# Building a nanobody against a Streptomyces DUF7739 protein, swap by swap

The target is a DUF7739 domain-containing protein from Streptomyces, and the binder is a nanobody. Every structure and every binding effect described here is a computer prediction; none has been measured in a lab. Residues are numbered sequentially along each chain, not by an antibody scheme.

Target sequence: MGINVSHGEDFFGEERRSATTIANLGAYLRSVLTGDDWSRIQFLFDGAFADEIAVEPARAREIGNILHSAANHPRMKRQWAAEAAVFARAANRAADAGESWTWS

Starting binder sequence: QVQLVESGGGLVQAGGSLRLSCAASGITYIIDIMGWYRQAPGKERELVAGIWIGDGYTYYADSVKGRFTISRDNAKNTVYLQMNSLKPEDTAVYYCAARDALNPEIIYWGQGTQVTVSS

## Round 1: p.Tyr57Trp with p.Arg99Gly

Do p.Tyr57Trp in CDR2 and p.Arg99Gly in CDR3 together make this nanobody a weaker binder of the target?

Prediction: Yes, much weaker. The parent stays as it was. In the parent, the binder's Tyr57 lies against the target's Asn4, Phe11 and Arg16. Its Arg99 covers Phe12, hydrogen-bonds to the backbone of Phe12 and Glu14, and pairs with Glu15's charge. The model can't place the double variant convincingly, so there are no new contacts to read. Glycine has no side chain to replace arginine's, a likely part of the problem, but the two swaps can't be separated here.

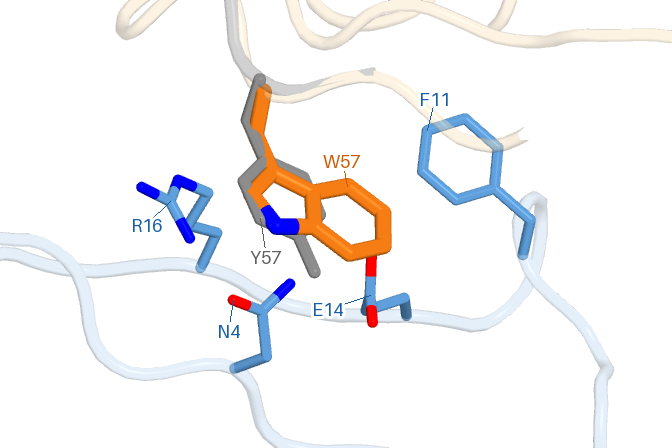
Close-up of p.Tyr57Trp laid onto the earlier design's pose, with the old side chain gray, the new one orange and the target's Asn4, Phe11, Glu14 and Arg16 blue. Each close-up shows one of several predicted models, with close polar atoms joined by dashes; the text goes by what most predictions agree on, which may be fewer bonds.

## Round 2: p.Ile33Lys with p.Ala98Gly

Do p.Ile33Lys in CDR1 and p.Ala98Gly in CDR3 disrupt the binder's association with the target?

Prediction: No, association is about the same, and the parent is kept. Ile33 rests on the target's Phe11 and Phe12. Lys33 still covers both and adds hydrogen bonds to the backbone of Phe11, Phe12 and Glu14. Meanwhile, the binder's Leu47 loses its contact with Phe12, and Trp52 its contact with Phe11. Those gains and losses may roughly cancel. Residue 98 only grazes Phe12 either way.

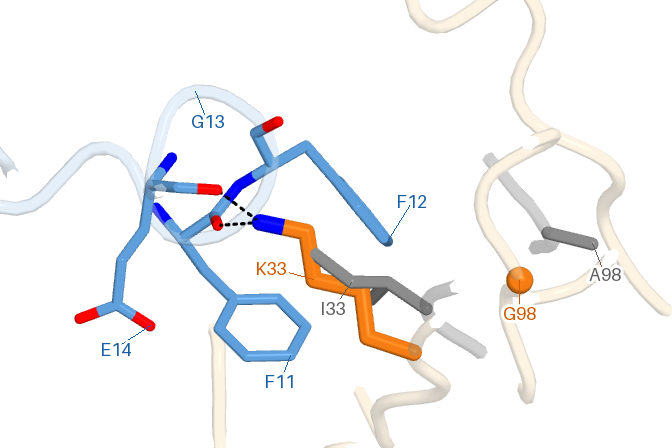
Close-up of p.Ile33Lys and p.Ala98Gly, with the target's Phe11, Phe12, Gly13 and Glu14.

## Round 3: p.Ile51Phe with p.Arg99Tyr

Suppose p.Ile51Phe in CDR2 and p.Arg99Tyr in CDR3 were introduced together. What would happen to binding?

Prediction: It would probably weaken severely, so the parent is unchanged. Ile51 only brushes the target's Phe11, while Arg99 makes the hydrogen bonds and charge pairing described in round 1. Again the variant has no trustworthy placement. Tyrosine could offer an aromatic surface to Phe12, but it lacks the positive charge that suits Glu15. That may matter, though the larger side chain at 51 could also contribute.

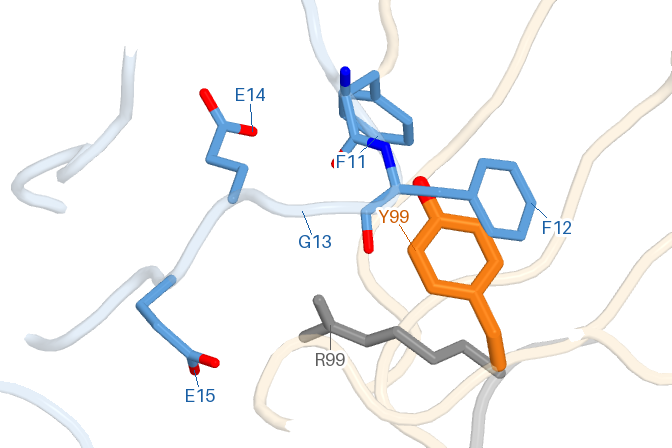
Close-up of p.Arg99Tyr laid onto the earlier design's pose, with the target's Phe11, Phe12, Gly13, Glu14 and Glu15.

## Round 4: p.Tyr59Phe with p.Ile107Glu

Are p.Tyr59Phe in CDR2 and p.Ile107Glu in CDR3 likely to strengthen binding?

Prediction: No, together they probably weaken it, and the parent stands. Phe59 still covers the target's Phe11, as Tyr59 did, and Glu107 still touches Phe12, as Ile107 did. The whole binder shifts, however. Its Tyr37 gains contacts with Asp10 and Phe11, while Ile33, Leu47 and Trp52 each lose a contact with the phenylalanine pair. A charged glutamate against greasy Phe12 is a plausible cause, but the pairing of swaps leaves that unproven.

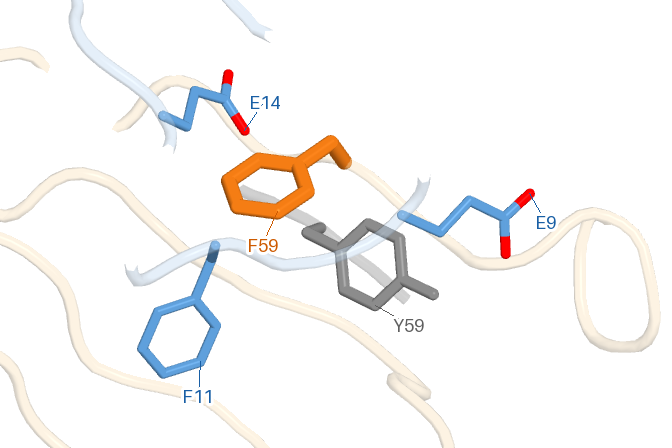
Close-up of p.Tyr59Phe, with the target's Glu9, Phe11 and Glu14.

## Round 5: p.Ala101Arg with p.Leu102Phe

If it isn't too much trouble, could you let me know whether p.Ala101Arg and p.Leu102Phe, neighbors in CDR3, are likely to hurt the interaction with the target?

Prediction: No, they should actually help, and this pair becomes the new parent. Neither original residue has a steady target contact. Afterward, Arg101 grazes the target's Glu83 and Phe102 grazes Arg89, while the binder's unchanged Glu105 gains a salt bridge with Arg93. Opposite charges near one another plausibly help, though the credit can't be divided between the swaps.

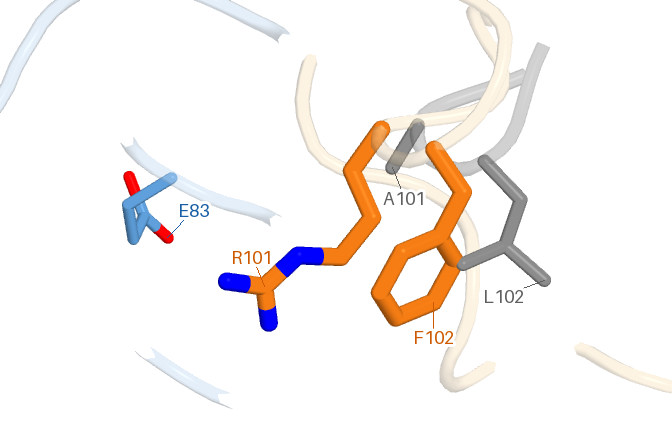
Close-up of p.Ala101Arg and p.Leu102Phe, with the target's Glu83.

## Round 6: p.Ile33His

Does p.Ile33His, in CDR1, make this nanobody a weaker binder of the target?

Prediction: Yes, far weaker, so the parent carries on. Ile33 sits on the target's Phe11 and Phe12, and with histidine the model finds no dependable placement. Polarity alone can't be the explanation, since lysine was tolerated here in round 2 alongside a second swap. Perhaps histidine lacks both isoleucine's greasiness and lysine's long, flexible chain.

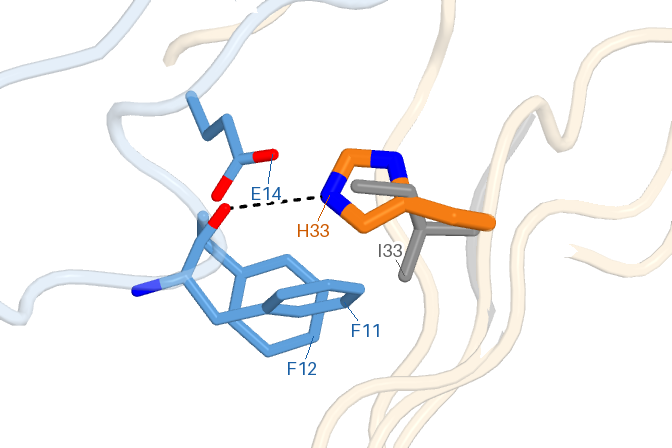
Close-up of p.Ile33His, with the target's Phe11, Phe12 and Glu14.

## Round 7: p.Ile51Leu with p.Ile107Val

Do p.Ile51Leu in CDR2 and p.Ile107Val in CDR3 disrupt the binder's association with the target?

Prediction: Yes, association is weakened, and the parent is retained. The listed contacts hardly change: residue 51 still brushes the target's Phe11, and residue 107 still rests on Phe12. They therefore don't explain the loss. Valine is slightly smaller than isoleucine, so it may fill the space beside Phe12 less well, but Leu51 could equally be responsible.

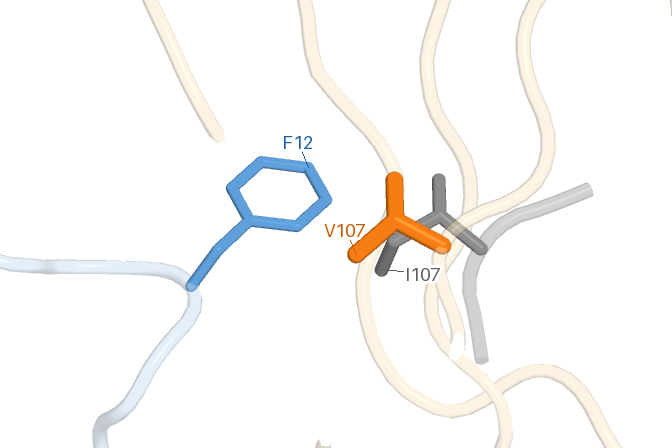
Close-up of p.Ile107Val, with the target's Phe12.

## Round 8: p.Tyr57Asn with p.Ala97Lys

Suppose p.Tyr57Asn in CDR2 and p.Ala97Lys in CDR3 were introduced together. What would happen to binding?

Prediction: Probably little change at all, and the parent remains. Asn57 keeps the contact with the target's Arg16 but gives up Asn4 and Phe11, as expected from a smaller side chain. Lys97 still touches Phe12, as Ala97 did. Leu47, Asp55 and Ile107 of the binder each lose a packing contact too. Why these losses carry no predicted cost isn't clear from the contacts.

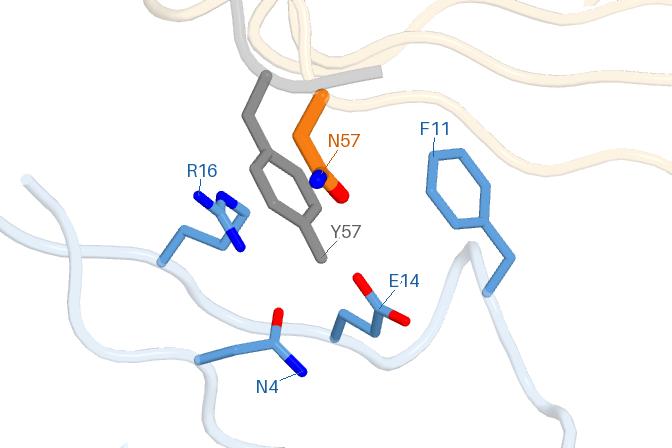
Close-up of p.Tyr57Asn, with the target's Asn4, Phe11, Glu14 and Arg16.

## Round 9: p.Ala98Gly

Is p.Ala98Gly, in CDR3, likely to strengthen binding?

Prediction: No, it is probably neutral, and the parent stays in place. Both residues merely graze the target's Phe12, and removing one small methyl group changes little there. The binder's Glu105 does lose its salt bridge with Arg93, yet the predicted binding doesn't suffer noticeably.

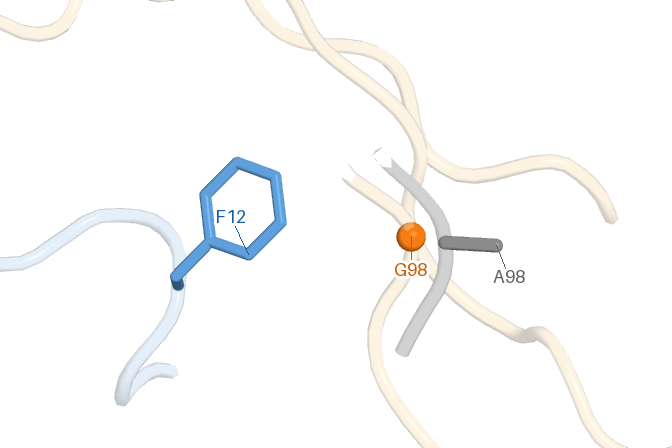
Close-up of p.Ala98Gly, with the target's Phe12.

## Round 10: p.Trp52Phe with p.Asn103Glu

If it isn't too much trouble, could you let me know whether p.Trp52Phe in CDR2 and p.Asn103Glu in CDR3 are likely to hurt the interaction with the target?

Prediction: No, they should help, and both swaps enter the new parent. Trp52 lies against the target's Phe11, Glu14, Glu15 and Arg16; Phe52 keeps all of these but Glu15. Asn103 has no steady contact, whereas Glu103 grazes Arg89. An acid near a basic residue is a sensible match, but which swap brings the benefit is unresolved.

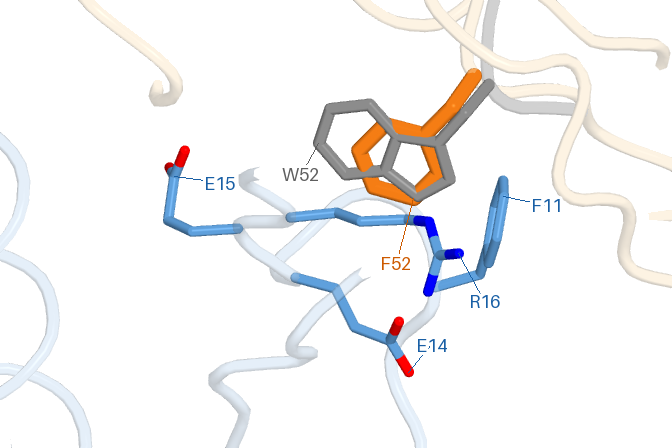
Close-up of p.Trp52Phe, with the target's Phe11, Glu14, Glu15 and Arg16.

## Round 11: p.Phe52Tyr

Does p.Phe52Tyr, in CDR2, make this nanobody a weaker binder of the target?

Prediction: Yes, weaker, so phenylalanine stays in the parent. Tyr52 still covers the target's Phe11 and Arg16, and it gains a hydrogen bond to Glu14's backbone in place of packing there. An extra hydrogen bond isn't automatically a profit: the added polar hydroxyl may cost more than it returns here.

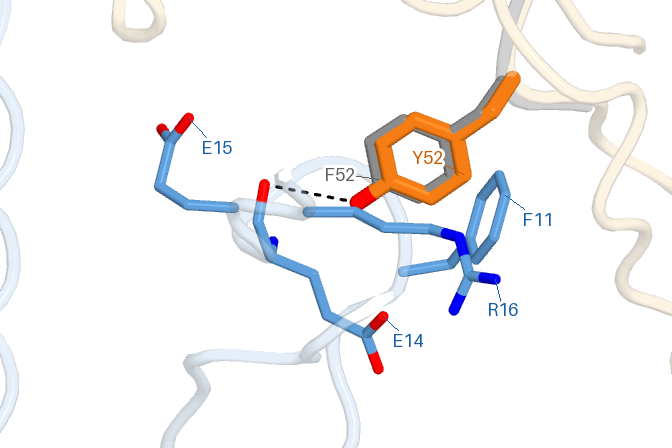
Close-up of p.Phe52Tyr, with the target's Phe11, Glu14, Glu15 and Arg16.

## Round 12: p.Arg99His

Does p.Arg99His, in CDR3, disrupt the binder's association with the target?

Prediction: Yes, association is severely disrupted, and the parent is untouched. Arg99 spans the target's Phe12, the backbone of Phe12 and Glu14, and the charge of Glu15. With histidine, no reliable placement emerges. Histidine is shorter and less dependably charged, which probably leaves it unable to do all of arginine's jobs. This time the swap stands alone, so the loss belongs to position 99.

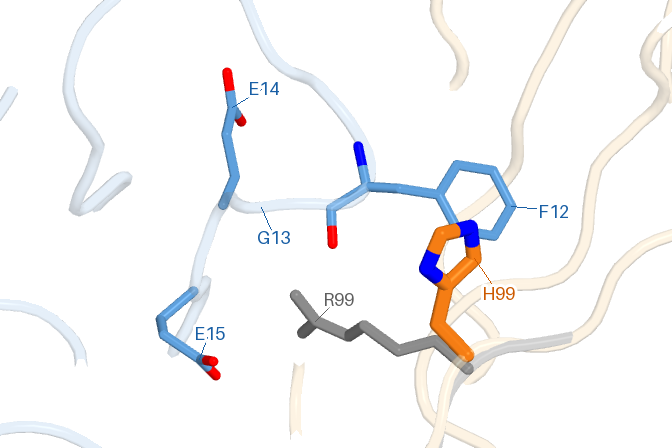
Close-up of p.Arg99His laid onto the earlier design's pose, with the target's Phe12, Gly13, Glu14 and Glu15.

## Round 13: p.Asp32Lys

Suppose p.Asp32Lys were introduced into CDR1. What would happen to binding?

Prediction: It would probably weaken drastically, and the parent holds. Asp32 sits near the target's Glu15, an apparently awkward pairing of two negative charges. Lysine, however, ends up near Arg17, swapping one like-charge clash for another. The binder's Glu105 also loses its salt bridges with Arg89 and Arg93, which likely adds to the damage.

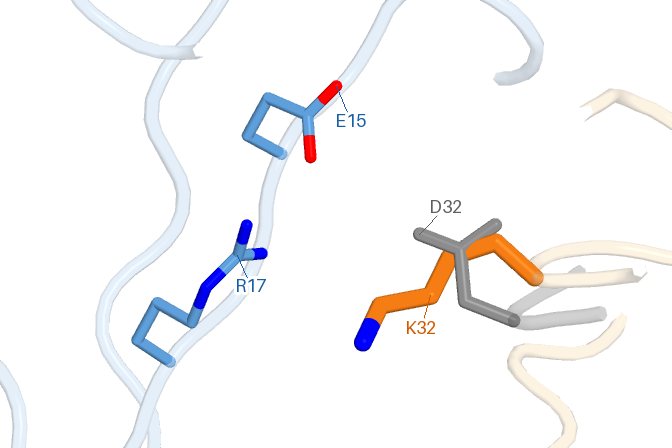
Close-up of p.Asp32Lys, with the target's Glu15 and Arg17.

## Round 14: p.Arg101Phe

Is p.Arg101Phe, in CDR3, likely to strengthen binding?

Prediction: No, it probably weakens it, so arginine remains in the parent. Arg101 now forms a salt bridge with the target's Glu83, despite sitting near the like-charged Arg17. Phe101 lies against Arg17 instead. It relieves the repulsion but can't pair with Glu83, and that lost attraction probably matters more.

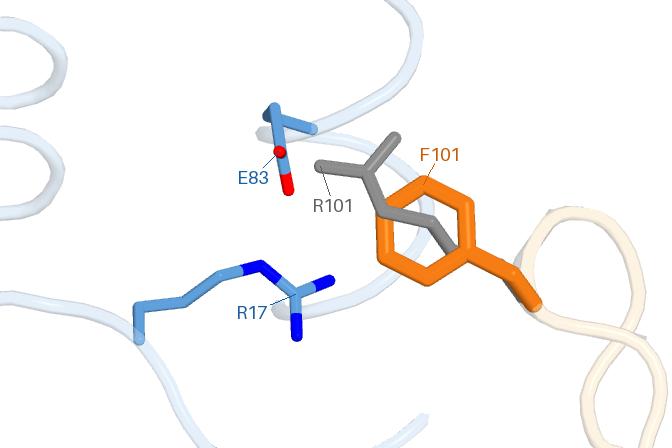
Close-up of p.Arg101Phe, with the target's Arg17 and Glu83.

## Round 15: p.Ala98Ile

If it isn't too much trouble, could you let me know whether p.Ala98Ile, in CDR3, is likely to hurt the interaction with the target?

Prediction: No, it should actually help, and isoleucine joins the new parent. Residue 98 still only skims the target's Phe12. The gains appear elsewhere on the binder: Phe52 reaches Glu15, and Phe102 settles against Glu83 and Val86. The bulkier side chain may support the neighboring loops, an indirect effect.

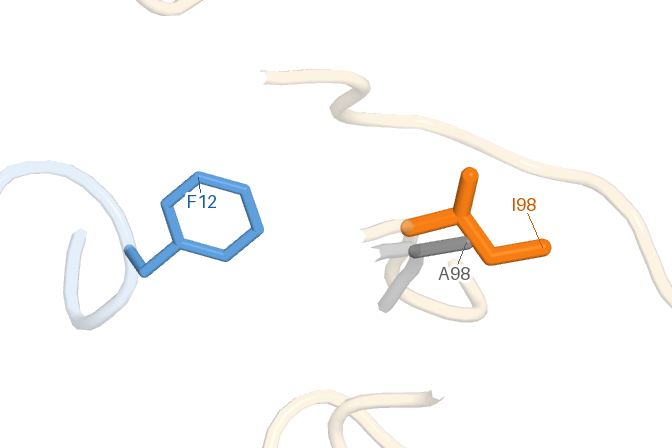
Close-up of p.Ala98Ile, with the target's Phe12.

## Round 16: p.Gly35Ala with p.Arg101Gly

Do p.Gly35Ala in CDR1 and p.Arg101Gly in CDR3 together make this nanobody a weaker binder of the target?

Prediction: Yes, much weaker, and the parent is kept. Ala35 grazes the target's Phe11 as well as Phe12, but Gly101 touches nothing steadily, so the salt bridge with Glu83 is gone. The binder also shifts, and its Leu47, Phe52 and Tyr57 lose contacts. Losing arginine's charge is a likely factor; the share due to Ala35 is unknown.

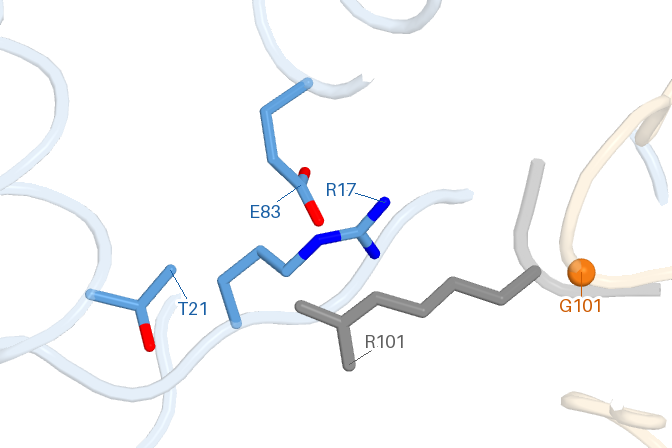
Close-up of p.Arg101Gly, with the target's Arg17, Thr21 and Glu83.

## Round 17: p.Gly35Thr with p.Asp55Glu

Do p.Gly35Thr in CDR1 and p.Asp55Glu in CDR2 disrupt the binder's association with the target?

Prediction: Yes, very strongly, so the parent is unaltered. Gly35 brushes the target's Phe12, and Asp55 forms a salt bridge with Arg16. The variant has no credible placement. Glutamate keeps the negative charge, so charge alone doesn't account for the result. Extra bulk at 35 may be to blame, but the pair doesn't settle it.

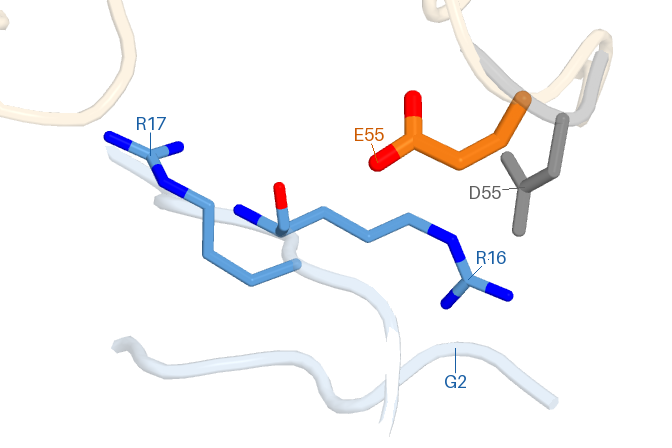
Close-up of p.Asp55Glu laid onto the earlier design's pose, with the target's Gly2, Arg16 and Arg17.

## Round 18: p.Arg101Ala

Suppose p.Arg101Ala were introduced into CDR3. What would happen to binding?

Prediction: It would probably weaken greatly, and the parent keeps its arginine. Ala101 only grazes the target's Val86 and can't form the salt bridge with Glu83. Nearby support thins as well: the binder's Phe102 and Pro104 lose Val86, and Phe52 loses Glu15. With no other swap involved, this points to Arg101 itself.

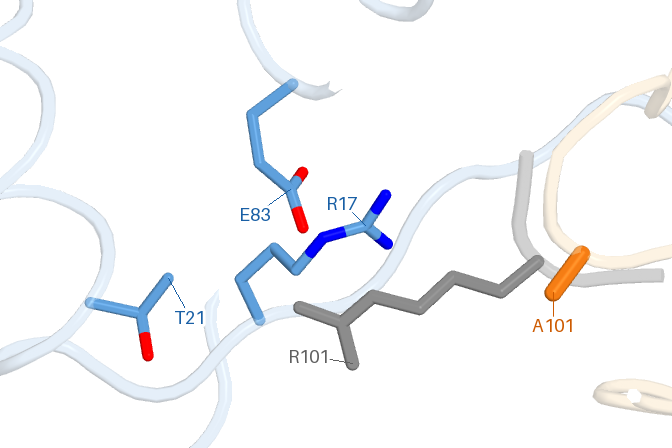
Close-up of p.Arg101Ala, with the target's Arg17, Thr21 and Glu83.

## Round 19: p.Ile53Thr

Is p.Ile53Thr, in CDR2, likely to strengthen binding?

Prediction: Yes, likely, and threonine is carried forward. Neither residue has a steady contact with the target, so the contacts don't explain the gain. Threonine is more polar than isoleucine, which may suit an exposed loop better, but that is only a guess.

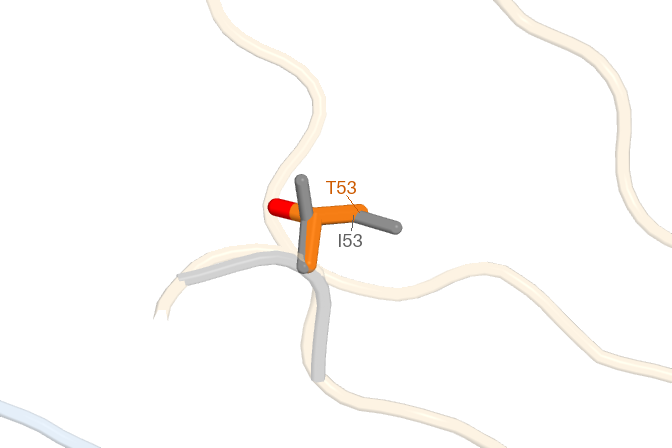
Close-up of p.Ile53Thr, with no target residue close enough to be drawn.

## The finished design

The last parent is the overall best, with predicted binding far stronger than the start's. It carries p.Trp52Phe, p.Ile53Thr, p.Ala98Ile, p.Ala101Arg, p.Leu102Phe and p.Asn103Glu.

Final binder sequence: QVQLVESGGGLVQAGGSLRLSCAASGITYIIDIMGWYRQAPGKERELVAGIFTGDGYTYYADSVKGRFTISRDNAKNTVYLQMNSLKPEDTAVYYCAIRDRFEPEIIYWGQGTQVTVSS

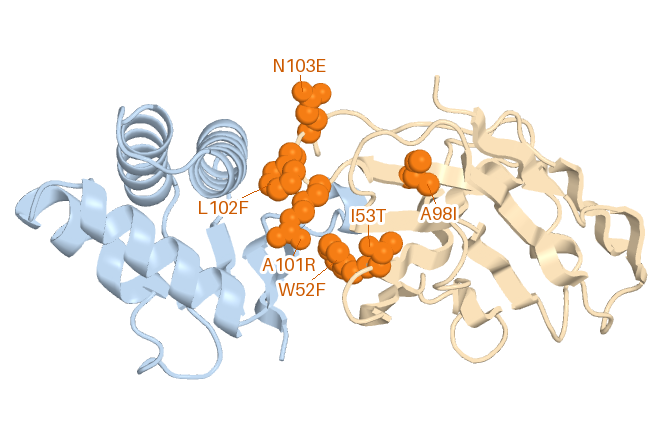
The whole final complex, with the target pale blue, the binder pale orange and the side chains that differ from the start shown as orange spheres.

## What this target wants from a binder

The predictions favor a greasy cradle around the target's Phe11 and Phe12, with charges placed carefully at its edges. Binder residues Ile33, Tyr37, Leu47, Phe52, Tyr59, Ala97 and Ile107 supply much of that cradle. At 52, phenylalanine is favored over tyrosine. At 33, histidine looks poor, while lysine seems tolerable, at least beside glycine at 98. At 107, isoleucine is the safe choice, though both alternatives were tried with partners.

Two arginines stand out. Arg99 serves Phe12 and the nearby backbone, and no replacement tried there keeps predicted binding. Arg101 answers Glu83, and phenylalanine, glycine and alanine all fare worse. On the other side of the charge balance, Glu105 suits the target's Arg89 and Arg93, and Asp55 suits Arg16.

The predictions also favor isoleucine at 98 and threonine at 53, even though neither gains much direct contact. They advise against lysine at 32, and suggest caution about adding bulk at Gly35, where no swap was tested alone. Tyr57 looks more forgiving, since asparagine was tolerated there alongside a second swap.